# A nanobody against shikimate kinase

The target was shikimate kinase from an Oscillospiraceae bacterium.

Target sequence: MKNIILIGMPGCGKTTIGKALARRLGREFIDSDTVFEETVYPNISKYFAEKGENEFRREETAILQRLAGKSGCIIATGGGVVERCENKDILRKGGIVVFVNRSPEDIARDVDTSNRPLLAEGRERIFRLFENRIEKYNDFCNIKIENNSTLEELCEKIINEVNSFNG

Starting nanobody, numbered sequentially along the chain: EVQLVESGGGLVQPGGSLRLSCAASGFTIGYNYMSWVRQAPGKGLEWVSYISPGDGSTNYADSVKGRFTISRDNSKNTLYLQMNSLRAEDTASYYCARIPIDSFGYDVWGQGTLVTVSS

In silico complex, binder last:
């Protein structure tokens, strides 16, 4: 049974969707960032700041290699897994890669709350990150799904697309 | 408890200088994006500058480039804003704020410190 591996921008809904898929399919849910914090270092922000992005990405790749060896899991990945090109083959050998595409406009809208206002530079950072990564997500994925509907509808769409896939 | 406390505001003449401080507690400023944001009387929030986690790369709004310098002292867990060549339009409440790494919004704010630039 192939894994279902979710990729996409921070704030695209990978964790929420992944948990709903796991419940609906009776499968184990795994979040790669949680695995990082349980097995490498308990504070990703501190690790990233002290060791740098290259060391974080190296450890992230090692985690993805271990998770790709599992079967029948729903795996949510970090938003930056597409930043190392070698992760493409690791994820594709590990399962069916689903890009959960959520517009940067929608991500910005959800981030911008009365307690956490989003300023112009923050909005610019979201759009710039999307522009820098969209081609990489498209290149990595087997299936691209638009996150523009209800969670129930989205889960049904993902399940249908995965069932049709013969990769 | 996570807190940010600004200080160093006051009244200054045009062309003068001030240095703002922001003492952080309950977290380490070097692990996060840290920003200065200002609000002029009757206006909305305006981003001024940020400093990146780790290597400390900086970025500035066009309105303050060349006049303001953001810095931090990780040993004191304190963020700074050196403001030179102050103008009347720099009059505002200045806030420091945190963006966690993997986040886009500001999740922790200080109470602000008032800077008034007037003759």
């Amino acid at each position: 049974m192939k894994n279902i591996i979710l990729i996409g921008m921070p704030g695209c809904g990978k964790t929420t969707i992944g948990k709903a898929l796991a419940r609906r399919l009776g499968r184990e849910f795994i979040d790669s960032d949680t695995v990082f914090e349980e097995t490498v270092y308990p504070n990703i922000s501190k690790y990233f700041a002290e060791k740098g992005e290259n060391e974080f990405r190296r450890e992230e790749t090692a985690i993805l290699q271990r998770l790709a060896g599992k079967s029948g899991c729903i795996i949510a990945t970090g938003g930056g897994v597409v930043e190392r090109c070698e992760n493409k083959d690791i994820l594709r050998k590990g399962g069916i890669v689903v890009f959960v595409n959520r517009s940067p406009e929608d991500i910005a809208r959800d981030v911008d709350t009365s307690n956490r206002p989003l300023l112009a530079e923050g909005r610019e950072r979201i759009f710039r990150l999307f522009e820098n990564r969209i081609e990489k997500y498209n290149d990595f994925c087997n299936i691209k799904i638009e996150n523009n509907s209800t969670l129930e509808e989205l889960c049904e769409k993902i399940i249908n697309e995965v069932n049709s896939f013969n990769g | 408890e996570v807190q940010l406390v600004e200080s160093g505001g006051g009244l200054v003449q045009p062309g003068g200088s001030l240095r703002l401080s922001c003492a952080a507690s309950g977290f380490t400023i070097g692990y996060n994006y840290m920003s200065w944001v200002r609000q002029a009387p009757g206006k909305g929030l305006e981003w001024v500058s940020y400093i990146s986690p780790g290597d400390g790369s900086t970025n500035y709004a066009d309105s303050v480039k060349g006049r303001f310098t953001i810095s931090r002292d990780n040993s004191k867990n304190t963020l700074y804003l050196q403001m030179n060549s102050l103008r009347a339009e720099d009059t505002a409440s200045y806030y420091c704020a945190r963006i966690p790494i993997d986040s886009f919004g500001y999740d922790v704010w200080g109470q602000g410190t008032l800077v008034t630039v007037s003759s």

Every structure and ranking here was a prediction, with no binding measurement behind it.

## The CDR loops at target F48, P10 and E121

Y50E+I101L+F104D ranked far worse than the starting design. In the original nanobody, CDR2 Y50 lay against target E121, while in CDR3, I101 met target F48 and F104 sat among target P10, V111, I126 and L129. The mutant could not be placed reliably. Putting one carboxylate beside a glutamate and another in a hydrophobic pocket was probably costly.

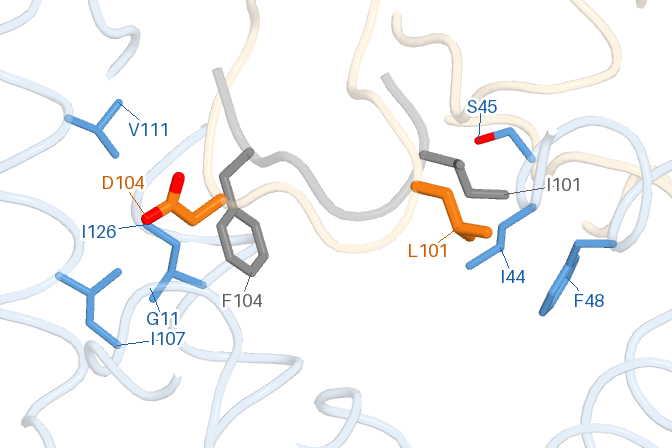
F104D and I101L near target F48, V111 and I126, with old side chains gray, new ones orange and target residues blue. Each close-up shows one of several predicted models, with close polar atoms joined by dashes; the text follows the consensus of the predictions, so the two can differ.

Y31N+I101P+G105R also ranked worse. CDR1 Y31 had rested on target A49 and E50, whereas CDR3 G105 had no persistent partner. Proline at 101 or the loss of glycine might have distorted CDR3, but there was no dependable pose to check this against.

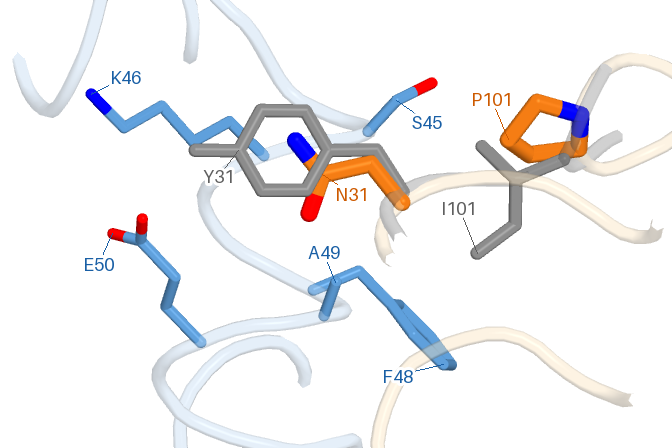
Y31N and I101P, laid onto the earlier design's pose, near target F48, A49 and E50.

With Y31N+I101Y the ranking was about the same, so the start remained the running best. N31 hydrogen-bonded to the backbone of target E50, and Y101 spread across target I44, F48 and F56. Binder T28 and N32 gained hydrogen bonds to the target backbone, while F104 lost target V111. The added contacts brought no net benefit.

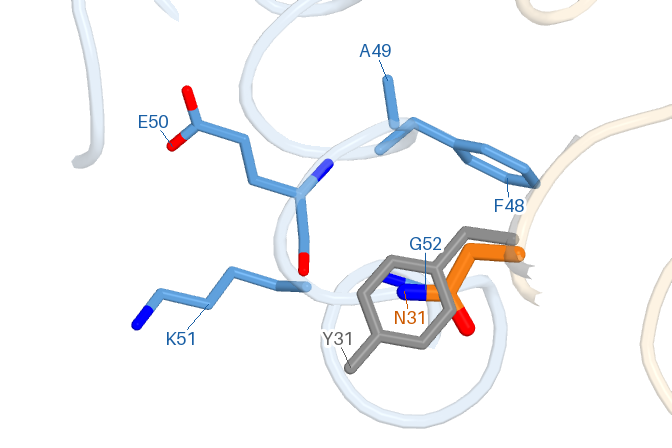
Y31N near target A49, E50 and G52, with the old binder laid onto the new pose.

The mutant Y31W+S103I+F104M ranked far worse. CDR3 S103 had only grazed target R125, but the rings at binder 31 and 104 had both packed against the target. Flexible methionine may have filled the P10 pocket less well than a flat ring, though without a credible pose no single edit could be blamed.

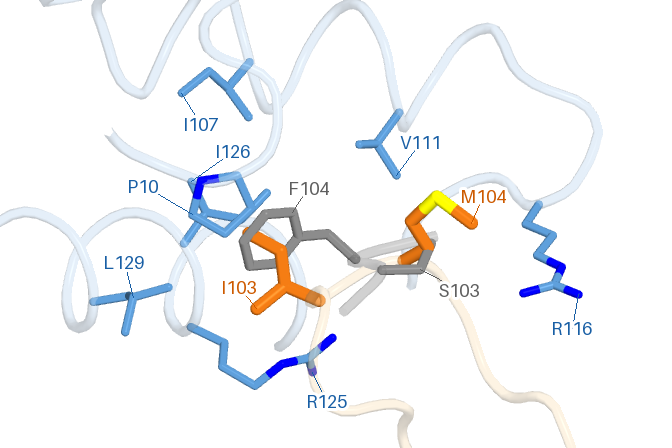
F104M and S103I near target P10, R125, I126 and L129.

F104Y+D107N, both in CDR3, ranked worse. It added a hydroxyl to the ring in the P10 pocket and neutralized an aspartate that had brushed target R116. The modelled placement became uncertain, leaving it unclear whether the hydroxyl or the lost charge mattered.

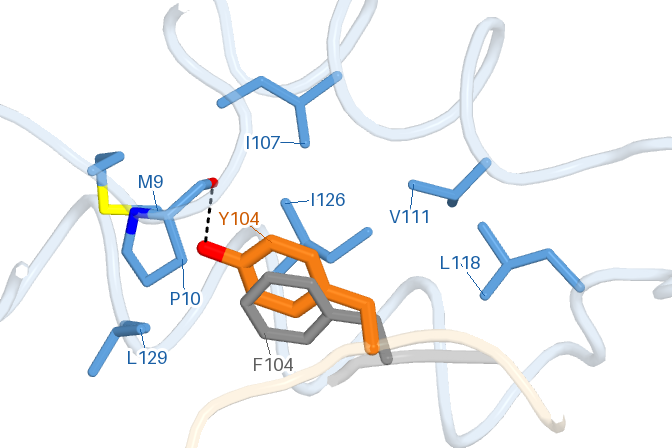
F104Y among target P10, V111, I126 and L129.

Y31N+I101Y+G105Y ranked worse than the start and gave no trustworthy pose. Since Y31N+I101Y had been neutral, the drop pointed to G105Y in this background. A bulky ring may have been hard to accommodate where glycine had made no lasting contact.

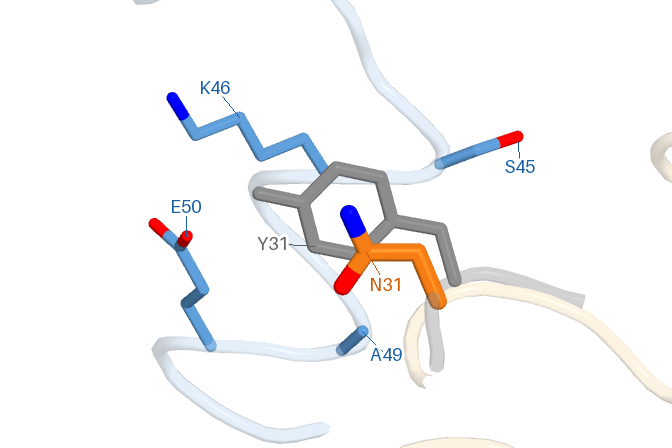
Y31N, laid onto the earlier design's pose, near target A49 and E50.

## Target A49 and the F48/F56 patch

T28V+I101H ranked better and became the running best. In CDR1, T28 had lacked a steady partner, but V28 made a main-chain hydrogen bond with the backbone of target A49 and leaned on target E50. H101 reached target F56 as well as F48, and binder D102 now touched target P10. A ring plausibly suited that aromatic patch, although tyrosine had reached it too without a net gain, and neither edit was tested alone.

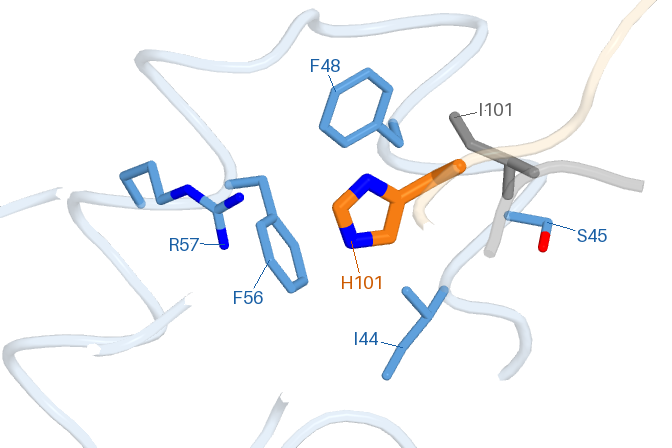
I101H beside target I44, F48 and F56.

## CDR3 at target P10 and R116, and the edge of CDR1

Built on that design, G26E+F104Y+G105K ranked worse. In CDR1, E26 only skimmed target E50, as glycine had. Y104 stayed in the pocket and hydrogen-bonded to the backbone of target P10. K105 lay along target V111 and R116, bonding to target S114 and the R116 backbone. These apparently useful contacts did not explain the decline.

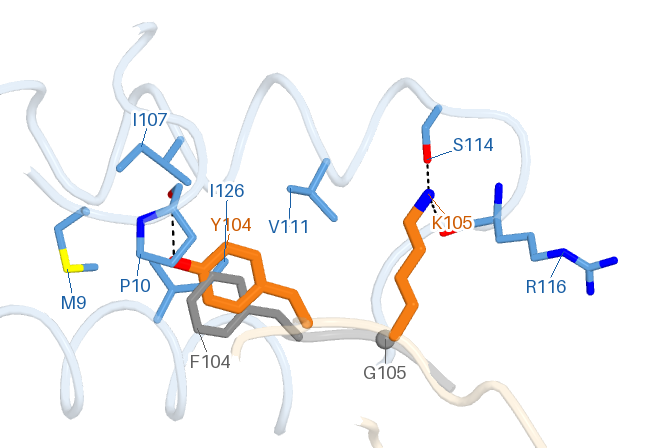
F104Y and G105K near target P10, V111, S114 and R116.

I99M+F104Y+G105K ranked far better, and all three edits were carried forward. In CDR3, I99 had touched only target R125, whereas the longer M99 also reached target E121 and G122. Y104 bonded to the backbone of target P10 and traded target V111 and L129 for I107, G122 and R125. K105 bonded to the backbones of target V111 and R116, despite the arginine's like charge.

Binder S35 and W47 also gained hydrogen bonds to target E121, as did the P100 backbone to target R125. This mutant differed from the previous one only in having M99 and keeping G26, so methionine may have helped seat the nanobody against the helix bearing E121.

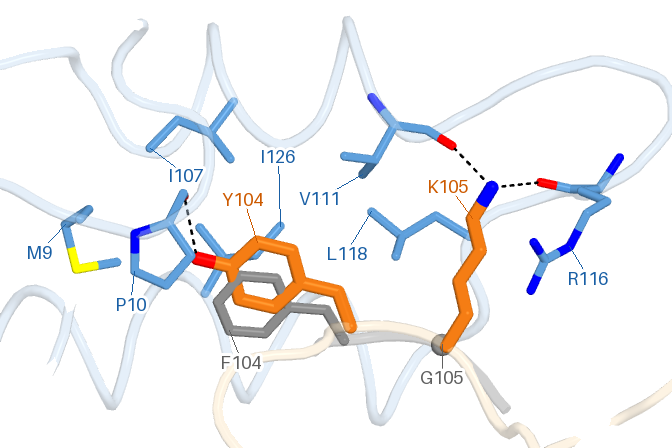
F104Y and G105K near target P10, V111, R116 and I126.

Against this new running best, G26E+I29V ranked far worse. Neither CDR1 position engaged the target appreciably, before or after. Yet binder S35 and W47 lost their hydrogen bonds to target E121, and binder Y50 lost its bond to target R128. Shortening residue 29 might have loosened the loop's internal packing, but the direct contacts offered no explanation.

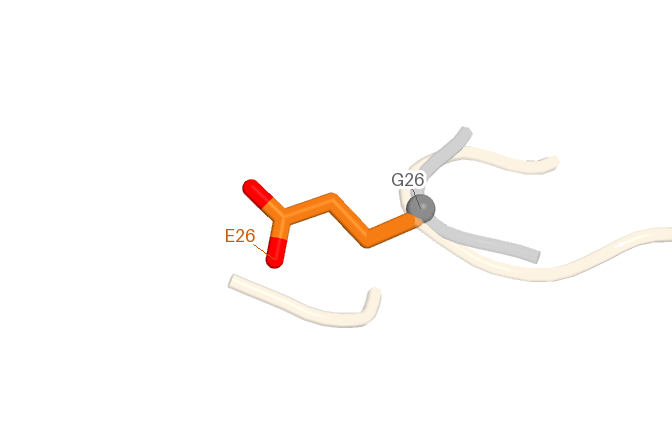
G26E, with no target residue close enough to be drawn.

V28I+H101I+Y104F likewise ranked far worse. I28 preserved the main-chain bond to target A49, but I101 no longer reached target F56, and F104 had no hydroxyl to offer the target P10 backbone. The bonds from binder P100 to target R125 and from binder D102 to target G80 also disappeared. Together, these losses suggested that H101 and Y104 helped position the surrounding loop.

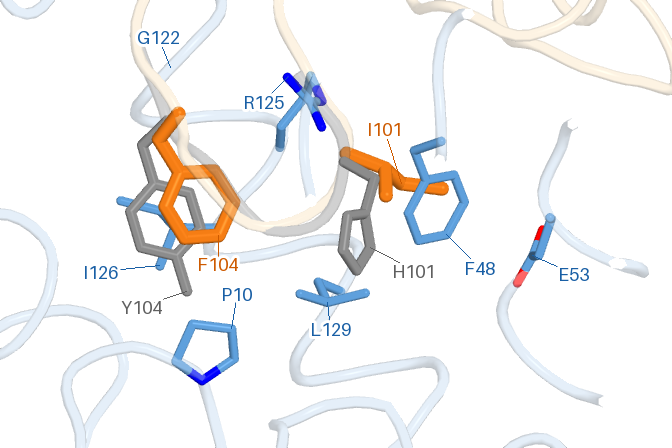
Y104F and H101I near target P10, F48, R125 and I126.

## Target R125 and R128

Y33E+S52E ranked about level with the running best and was not kept. CDR1 Y33 had lain against target R125 and R128, hydrogen-bonding to the latter, and E33 formed salt bridges with both. In CDR2, E52 also paired with R128, where serine had been idle. However, binder S35, W47 and Y50 lost contacts with target E121. Those losses, and the cost of stripping water from charged groups, may have cancelled the gain.

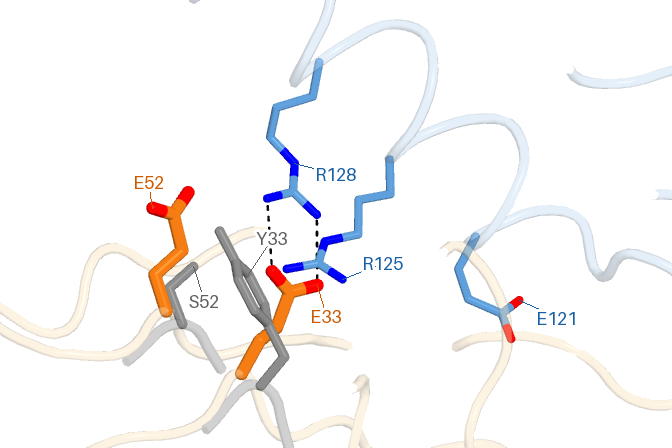
Y33E and S52E beside target E121, R125 and R128.

G26E+Y33E+S52E also left the ranking essentially unchanged. The same salt bridges formed, and binder S35 and W47 again gave up their bonds to target E121. E26 remained at the fringe of target E50. Its neutrality here argued against blaming G26E alone for the earlier declines.

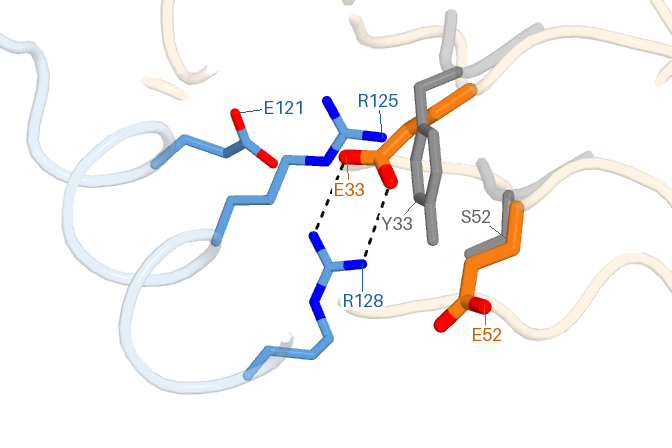
Y33E and S52E with target E121, R125 and R128.

V28T+Y33E+H101I ranked worse. T28 kept the backbone bond to target A49, and I101 this time touched both target F48 and F56. E33 paired with the two arginines but also sat near target E121, which lost its hydrogen bond from binder W47 and its packing with M99. Repulsion between the glutamates was a plausible contributor, though not an isolated one.

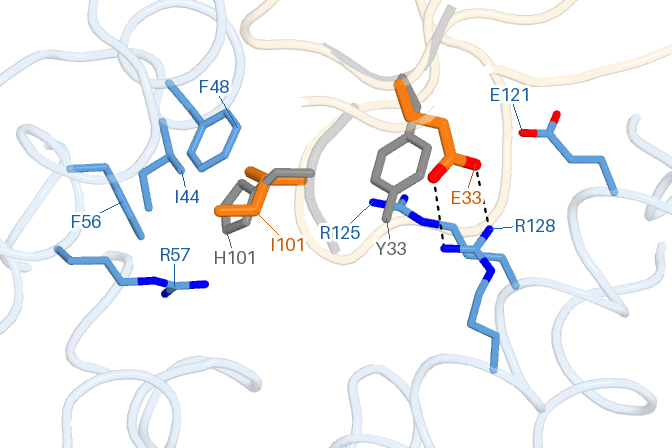
H101I and Y33E near target F48, F56, E121, R125 and R128.

## Target G80, R133 and the E121 helix

The combination V28W+S35H+D102L ranked far worse. CDR3 D102 had formed a salt bridge with target R133 and a hydrogen bond to the target G80 backbone, polar roles that a leucine side chain could not fill. Larger residues also replaced V28, beside target A49, and CDR1 S35, which had bonded to target E121. No reliable pose emerged, so lost polar contacts and crowding remained inferences.

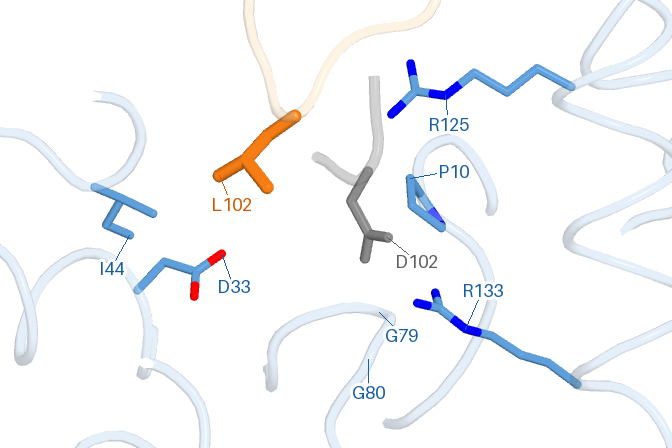
D102L near target P10, G80 and R133.

Y33W+P100W+Y104F ranked far worse as well. It removed the tyrosines that had bonded to target R128 and the target P10 backbone, and replaced the CDR3 proline whose backbone had held target R125. The complex could not be modelled with confidence, perhaps because two tryptophans crowded the space around that arginine.

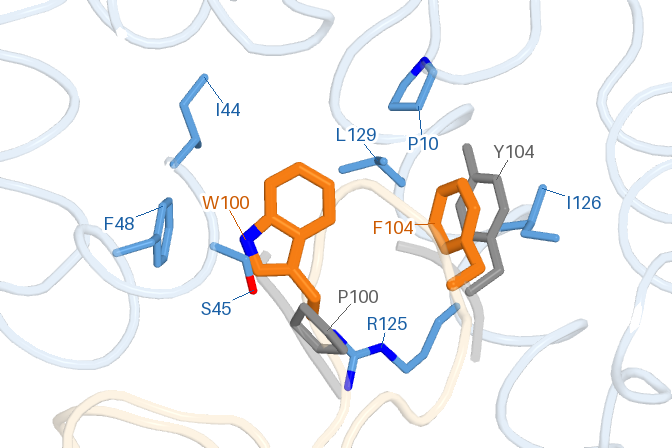
Y104F and P100W near target P10, F48, R125 and I126.

## The whole interface

The overall best design carried T28V+I99M+H101's parent edit I101H+F104Y+G105K. It ranked far better than the start, with moderate confidence in its predicted interface.

Final sequence: EVQLVESGGGLVQPGGSLRLSCAASGFVIGYNYMSWVRQAPGKGLEWVSYISPGDGSTNYADSVKGRFTISRDNSKNTLYLQMNSLRAEDTASYYCARMPHDSYKYDVWGQGTLVTVSS

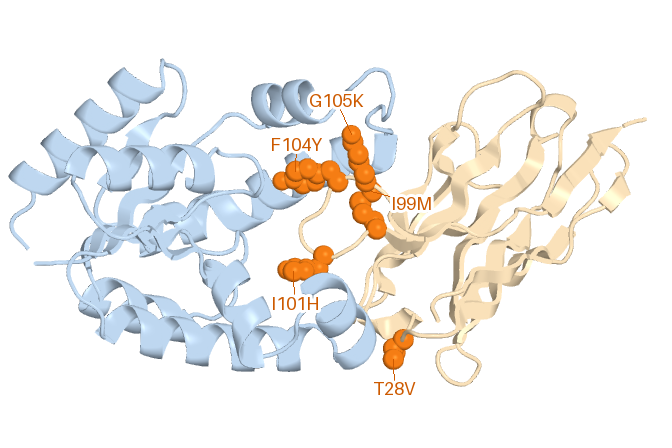
The final complex, with the target pale blue, the binder pale orange and side chains that differ from the start as orange spheres.

The predictions favored an interface carried by CDR3: methionine at 99 against target E121, G122 and R125, histidine at 101 on target F48 and F56, and aspartate at 102 facing target R133. Tyrosine at 104 and lysine at 105 combined packing with hydrogen bonds to the target backbone around P10 and R116, but improved the ranking only alongside M99.

Outside CDR3, the favored design placed the backbone of V28 against target A49 and Y33 against target R125 and R128. It surrounded target E121 with the small polar S35 and the aromatic W47 and Y50. Extra salt bridges to the target arginines brought no predicted gain. The combinations to avoid put acids at binder 50 and 104, gave up the ring at 104, added aromatic bulk at 28, 100 or 105, shortened I29, or replaced S35 and D102, although most of those edits were judged only in groups.